# Mutating a minibinder against a Clostridium transposase family protein

The target was a transposase family protein from Clostridium.

Target sequence: MPLDFNFIENLIGLQDIKVRSLNVNNGVVEIYAESKTHSAICPKCNKTTYKVHDHREQSYEHLPIWNKVTIIHLKICRYVCECDLNHPFDETFCFIRKYQPHTIPFEKFVFKLTCKKHYKECG

Starting binder sequence: GEEIDFSKFSSPRDKREMKQFLIMAFIEGAQNKDVSPNSPEFNRFLEEMYSEADGKIREFVRLFRREYEKNGNAFEVMEEFYKELQ

Here is the predicted structure of the unmutated complex.
């Protein structure tokens, strides 16, 4: 196969993710992704740690692809640093906010639609 | 032979829609594993995409289908079209 997941990662345009799998299921595009780096910077000491404490999957609605609902199933690891073994911390991704059900690009798209609808009211 | 003028697809909206088509084609090709010009499953996918498309994206899908039928498997055509959109 002349193409690989690097091609599709570039097309999707989310920073620093590795795509593990893709499918279309009942008209929904599902993208399973994780961090490319498998590391995190400790918020206390600024050193890089590779020690995973645990992980979870969190799902986010993203911009539609070909007018199909698109869901990012993101593996999110918590890391622990030697400087504070009792306080694991979540890795961060620039395209999501913790505890939000939509990606930041999705939120910006909705905001743009709202502003267009109210453009004459916004001065 | 006929040349494709990719400059027709220059707007940010056009490029976004065409990249979305390429994403769908990639998923279909990866799931199907038969991306030869004679694949009945991939041709049905292309017929569906064409029927759903309108405007300039419809022309892009038509051009993709023409190149797919002519000379290569779908992944080779995807790569060619992606390079032209960069």
């Amino acid at each position: 196969m002349p193409l690989d997941f690097n091609f599709i990662e570039n097309l999707i345009g989310l920073q620093d993710i590795k795509v593990r799998s893709l499918n279309v299921n009942n008209g929904v595009v599902e993208i399973y992704a994780e961090s490319k780096t498998h590391s995190a910077i400790c918020p206390k000491c600024n050193k890089t740690t590779y020690k995973v404490h645990d992980h979870r999957e969190q799902s986010y609605e993203h911009l539609p692809i070909w007018n199909k609902v698109t869901i990012i199933h993101l593996k999110i690891c918590r890391y622990v640093c030697e400087c504070d073994l009792n306080h694991p911390f979540d890795e961060t991704f620039c395209f999501i906010r913790k505890y939000q059900p939509h990606t930041i690009p999705f939120e910006k798209f909705v905001f743009k639609l709202t502003c267009k609808k109210h453009y004459k009211e916004c001065g | 032979g006929e040349e494709i003028d990719f400059s027709k697809f220059s707007s940010p909206r056009d490029k976004r829609e065409m990249k979305q088509f390429l994403i769908m084609a990639f998923i279909e090709g990866a799931q199907n594993k038969d991306v030869s010009p004679n694949s009945p499953e991939f041709n049905r996918f292309l017929e569906e995409m064409y029927s759903e498309a309108d405007g300039k994206i419809r022309e892009f899908v038509r051009l993709f289908r023409r190149e797919y039928e002519k000379n290569g498997n779908a992944f080779e055509v995807m790569e060619e079209f992606y390079k032209e959109l960069q």

All structures and outcomes described here were computed, and none was measured in an experiment.

Mutant 1. F21A/I57M sharply reduced predicted binding relative to the starting design, which served as the baseline. Binder residues F21 in helix 1 and I57 in helix 3 had both rested against the target's W66, but the mutant could not be placed reliably on the target. Removing the phenyl ring may have uncovered the tryptophan, although the more flexible methionine could also have contributed.

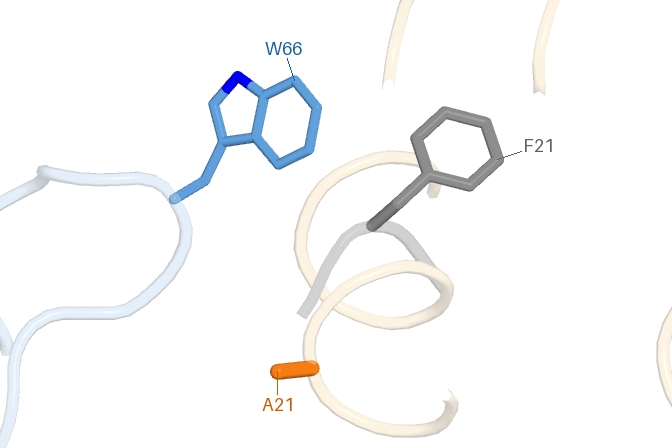
F21A is overlaid on the baseline pose beside target W66, with the old side chain in gray, the new one in orange and the target in blue. Throughout, dashed lines are the polar contacts of just the one model drawn; the discussion ignores those that don't recur across predictions.

Mutant 2. With Q20I, predicted binding was greatly reduced. The binder's Q20, in helix 1, had hydrogen-bonded to the target backbone at P64 and W66 while leaning on I65. Isoleucine has no polar side-chain atoms to offer those backbone groups, which may explain why the mutant had no convincing bound arrangement.

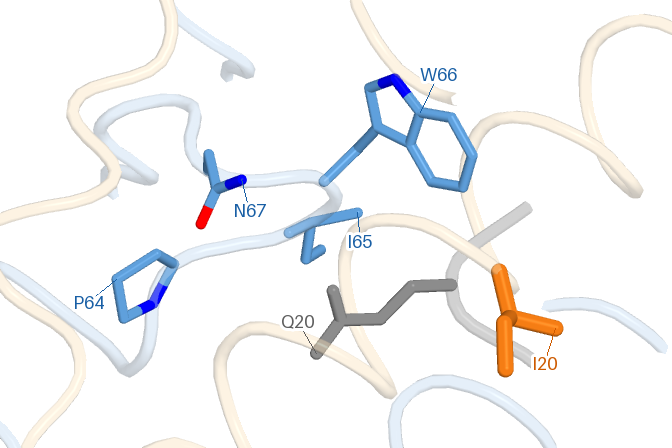
Q20I is superimposed on the baseline pose near target P64, I65, W66 and N67.

Mutant 3. E79W caused a large reduction in predicted binding. In helix 4 of the binder, E79 had lain against target L3, a reminder that a charged residue can also pack through its carbon atoms. The mutant's placement was uncertain, so it could only be inferred that a bulky indole ring suited this spot poorly.

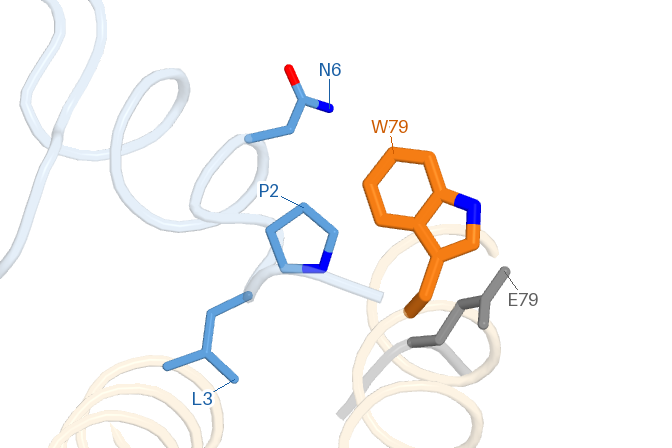
E79W is shown with target P2, L3 and N6.

Mutant 4. F75I reduced predicted binding. This helix 4 position of the binder touched target L3 both before and after the mutation, so the contacts did not explain the loss. A branched side chain might have fitted less well than a flat ring, or been less comfortable in the helix.

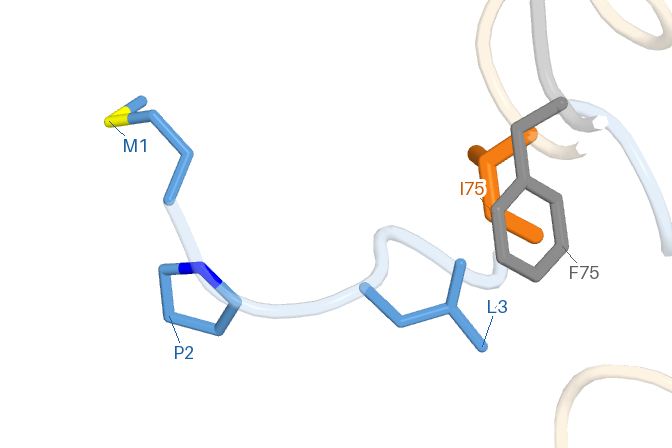
F75I appears alongside target M1, P2 and L3.

Mutant 5. Predicted binding was reduced by F21L/E80R. The binder's new L21 still reached target W66, and position 80 in helix 4 made no lasting target contact with either charge. Nearby, however, binder I23 lost its contact with target I12. The smaller leucine may have altered how helix 1 sat, but its effect could not be separated from that of the charge reversal.

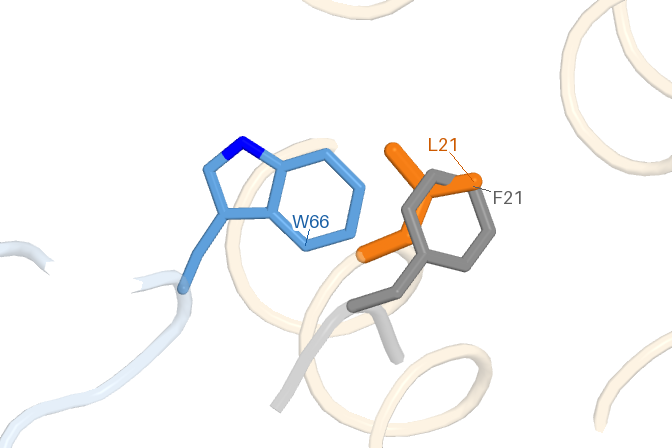
F21L is shown next to target W66.

Mutant 6. E52I reduced predicted binding severely. From helix 2, the binder's E52 had formed a hydrogen bond with target W66, and without it no dependable complex emerged. Tryptophan is mostly hydrophobic but can also donate a hydrogen bond, so replacing its acceptor with a hydrocarbon plausibly left a polar group unsatisfied.

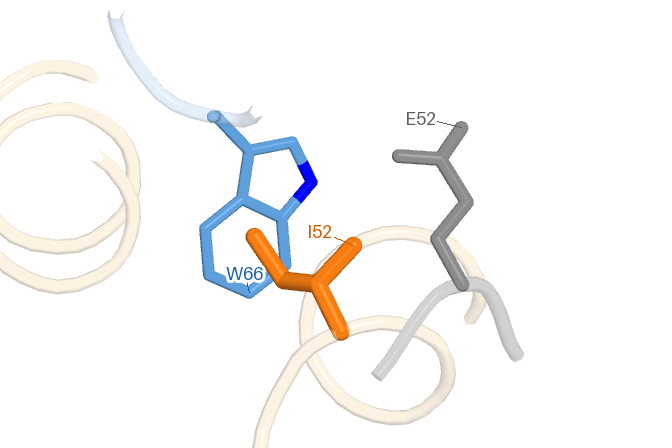
E52I is laid over the baseline pose beside target W66.

Mutant 7. For F21Y, the reduction in predicted binding was large. The mutation added only a hydroxyl to the binder ring that had met target W66, yet the binder no longer had a well-defined position. The site may have lacked room for that group or a partner for it. Every replacement of F21 so far had come with a loss, and here no second mutation could share the blame.

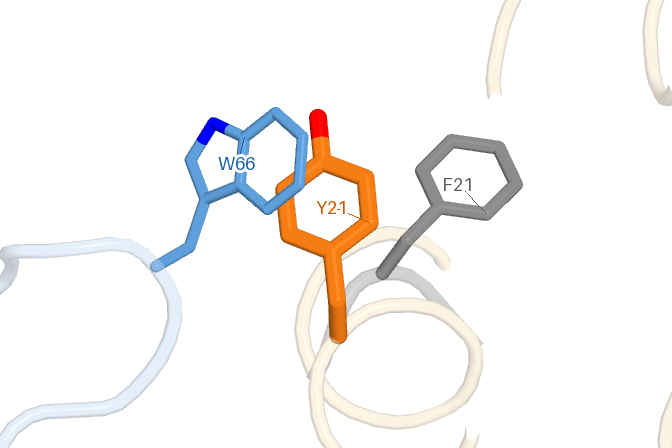
F21Y is superimposed on the baseline pose with target W66.

Mutant 8. F75Y left predicted binding essentially unchanged, and the starting design remained the baseline. The binder's Y75 did not keep the steady contact that F75 had made with target L3. Since isoleucine had kept that contact and fared worse, touching L3 could not account for the results. An aromatic ring here may have mattered for another reason, such as the binder's own packing.

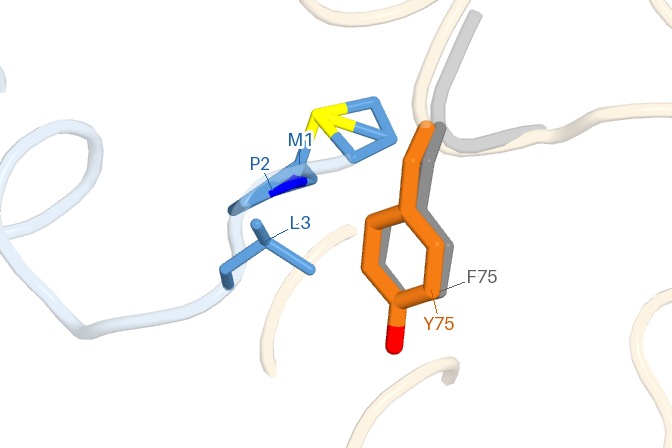
F75Y is drawn with target M1, P2 and L3.

Mutant 9. I23W/Y82F strongly reduced predicted binding. Binder I23 in helix 1 had nestled among target I8, L11, I12 and I65, while binder Y82 in helix 4 had covered target F7 and L11. The mutant gave no trustworthy bound structure. Tryptophan could have overfilled the hydrophobic hollow around position 23, though a cost from removing the tyrosine hydroxyl could not be excluded.

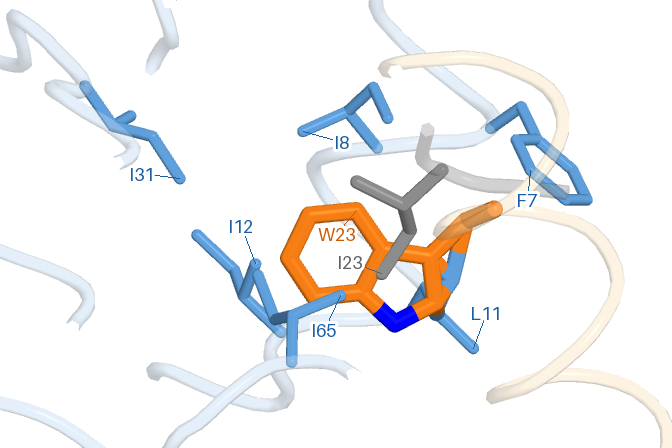
I23W is shown among target F7, I8, L11, I12, I31 and I65.

Mutant 10. After L22E, predicted binding was much reduced. The binder's L22, in helix 1, had sat against target L11, whereas the mutant's contacts could not be assigned with confidence. A carboxylate is costly to withdraw from water, and a neighboring leucine offers it no compensation, so the charge was a likely cause.

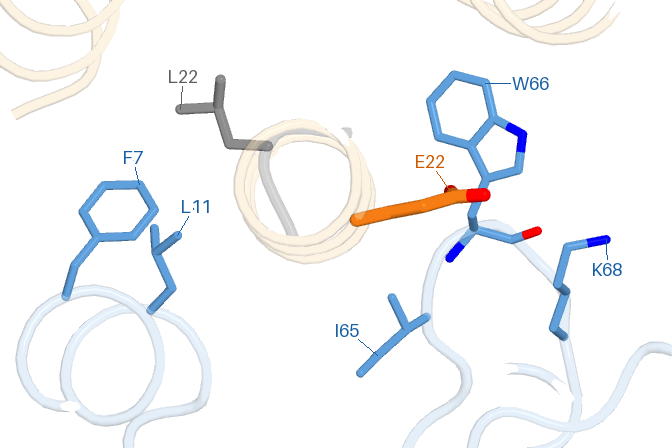
Binder L22E is overlaid on the baseline pose with target F7, L11, I65, W66 and K68.

Mutant 11. Q20Y brought a steep reduction in predicted binding. The binder's glutamine had bonded to the backbone of target P64 and W66, and with tyrosine no clear binding mode was found. Tyrosine can form hydrogen bonds, but its hydroxyl sits at the end of a large, rigid ring, probably out of position for this target loop.

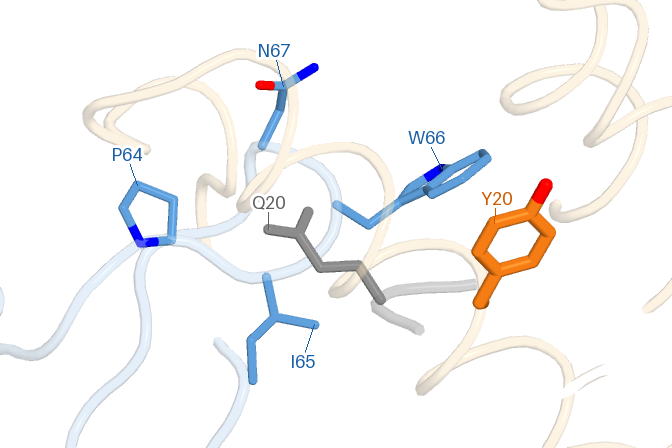
Q20Y is laid over the baseline pose near target P64, I65, W66 and N67.

Mutant 12. F21A/M24L reduced predicted binding by a wide margin. Binder F21 had touched target W66, and binder M24, about one helical turn away, had reached target V29, I65, W66 and K68. Changing both left the complex poorly defined. Branched leucine might not follow methionine's path, but F21A had already appeared in a large loss, so M24L could not be judged separately.

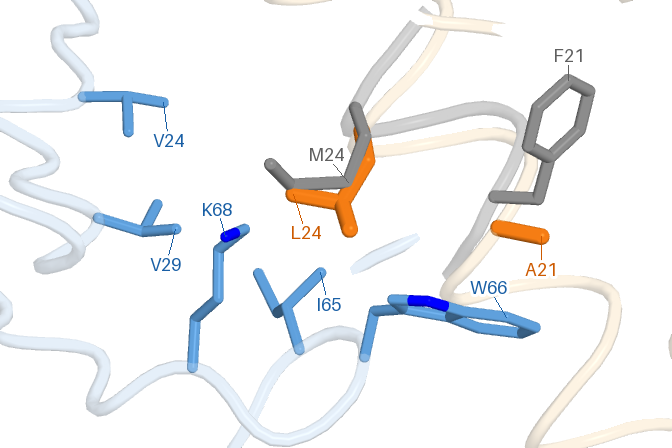
M24L and F21A are shown with target V24, V29, I65, W66 and K68.

Mutant 13. Q20D improved predicted binding and was carried into the new baseline. The binder's D20 kept the hydrogen bond to the backbone of target W66 and the contact with I65, gave up the bond to P64, and added packing against W66. Set beside the isoleucine and tyrosine results, this suggested that the loop favored a compact hydrogen-bond acceptor, whose fit mattered more than keeping every original bond.

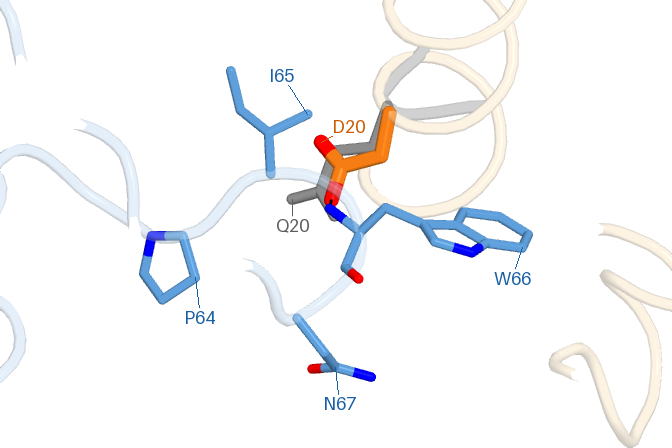
Q20D appears beside target P64, I65, W66 and N67.

Mutant 14. Adding L22M/M78R to the Q20D baseline greatly reduced predicted binding. In that baseline, binder L22 only grazed target L11, while binder M78 in helix 4 lay against target F7. The mutant could not be positioned with any certainty. Bringing a charged arginine to a hydrophobic patch was a plausible cause, but neither mutation was tested alone.

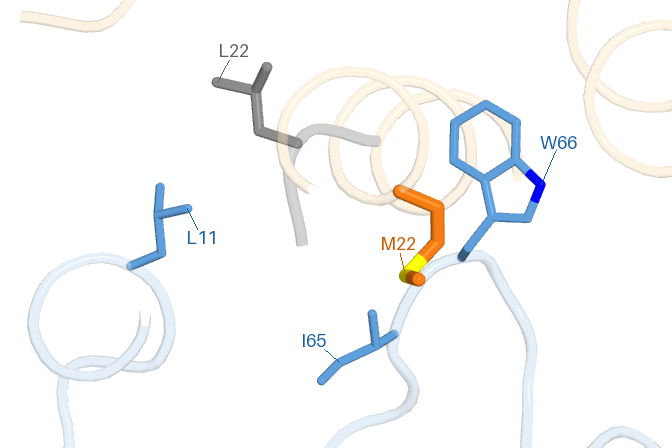
Binder L22M is superimposed on the baseline pose with target L11, I65 and W66.

Mutant 15. With L22F/Q31K, predicted binding improved, and both helix 1 mutations joined Q20D in the baseline. Binder F22 brushed target F7 and L11, where leucine had brushed only L11, and binder K31 lost the glutamine's faint contact with target N23 and V24. Elsewhere, binder E52 gained a salt bridge with target K68, while binder F26 and F75 lost touch with target F7 and M1, respectively. The gain may have come from a subtle resettling of the interface, and neither mutation could be given sole credit.

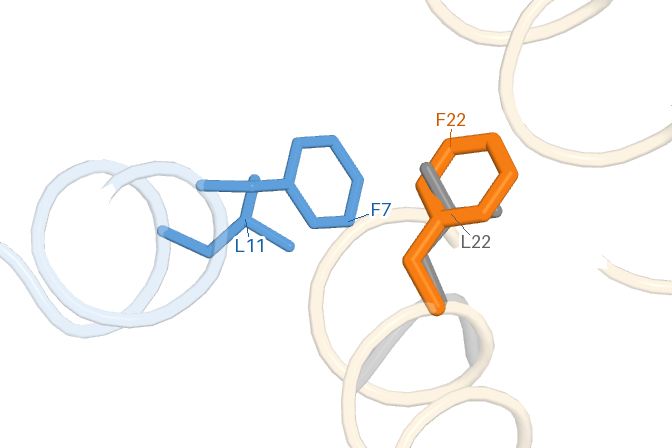
Binder L22F is drawn with target F7 and L11.

Mutant 16. F26A reduced predicted binding against the new baseline. The binder's F26, in helix 1, had spanned target L3, D4, F5, I8 and L22, whereas alanine reached only I8. Binder E79 also lost its contact with target L3. The ring seemed to fill a broad, mostly hydrophobic space and perhaps helped hold the target's N-terminal segment near helix 4.

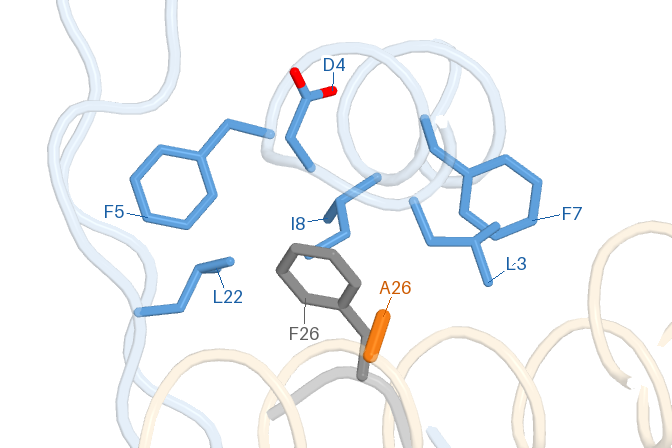
F26A is shown among target L3, D4, F5, F7, I8 and L22.

Mutant 17. Predicted binding was about the same with S36G, which was not kept. This binder loop position had no persistent contact with the target as either serine or glycine. Any flexibility added by glycine apparently mattered little to the interface.

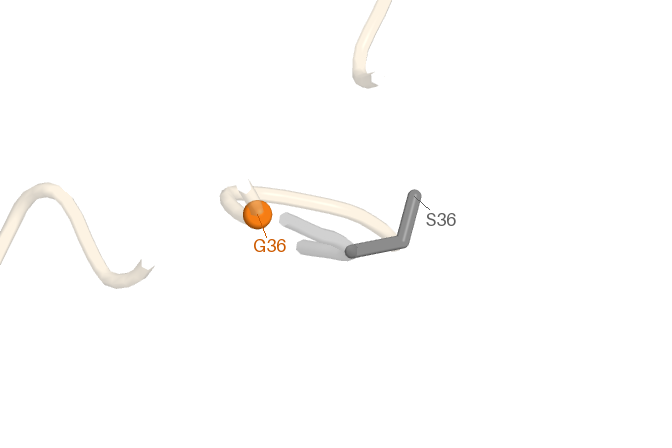
S36G is shown with no target residue near enough to be drawn.

Mutant 18. E69K/F75E led to greatly reduced predicted binding. Binder position 69, in helix 3, had no stable target contact before or after, while E75 lost the phenylalanine's contact with target L3. The binder shifted on the target, and the salt bridge from binder E52 to target K68 disappeared. The result fitted a preference for an aromatic residue at position 75, although the charge reversal at 69 could also have played a part.

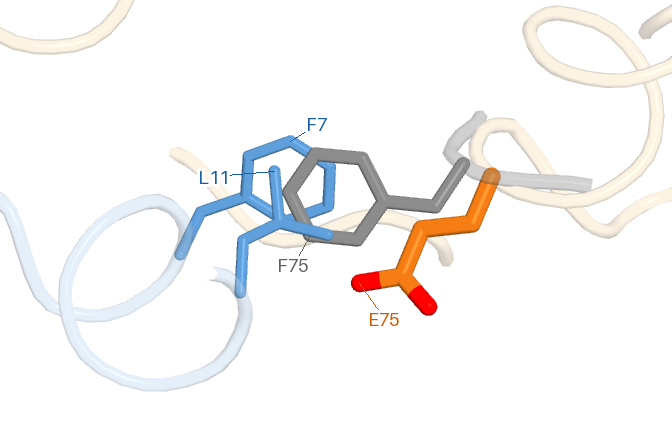
F75E is shown with target F7 and L11, with the baseline binder laid onto the mutant's pose.

The best design overall was mutant 15, which carried Q20D/L22F/Q31K and had improved predicted binding over the start, with a confidently modelled interface.

Final binder sequence: GEEIDFSKFSSPRDKREMKDFFIMAFIEGAKNKDVSPNSPEFNRFLEEMYSEADGKIREFVRLFRREYEKNGNAFEVMEEFYKELQ

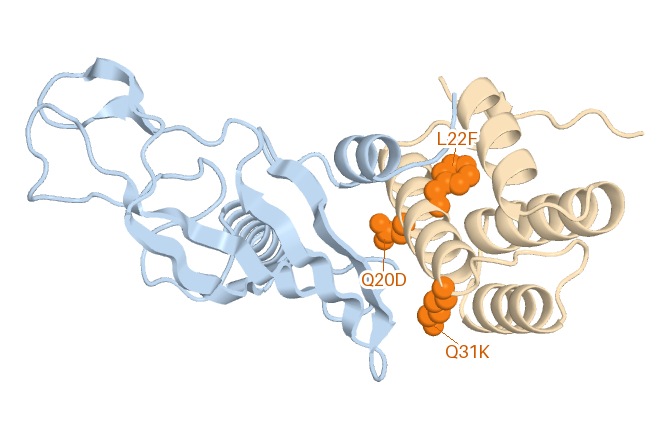
The whole final complex is shown with the target in pale blue, the binder in pale orange and the side chains changed by Q20D/L22F/Q31K as orange spheres.

The predictions favored a binder that surrounded target W66 with hydrophobic side chains and well-placed polar partners. Binder F21, M24, M49, A53 and I57 supplied the packing, with phenylalanine preferred at 21. Aspartate was the best residue tried at binder position 20, where it bonded to the backbone of target W66, and glutamate at 52 engaged both W66 and K68 of the target.

On the rest of the target's hydrophobic face, the favored design set binder I23 against target L11 and I65, binder I27 against the target strand from L22 to V24, and the large ring of binder F26 against target L3, F5, I8 and L22. From helix 4, binder F75, M78 and E79 met target L3, and binder Y82 met target F7. Either phenylalanine or tyrosine served at position 75, while binder F22 and K31 were supported only as a pair.

The predictions argued against isoleucine or tyrosine at binder position 20, a hydroxyl on the ring at 21, a negative charge at 22, trimming the ring at 26, isoleucine at 52 or 75, and tryptophan at 79. Tryptophan at 23, glutamate at 75 and arginine at 78 also looked worth avoiding, though each was seen only alongside another mutation.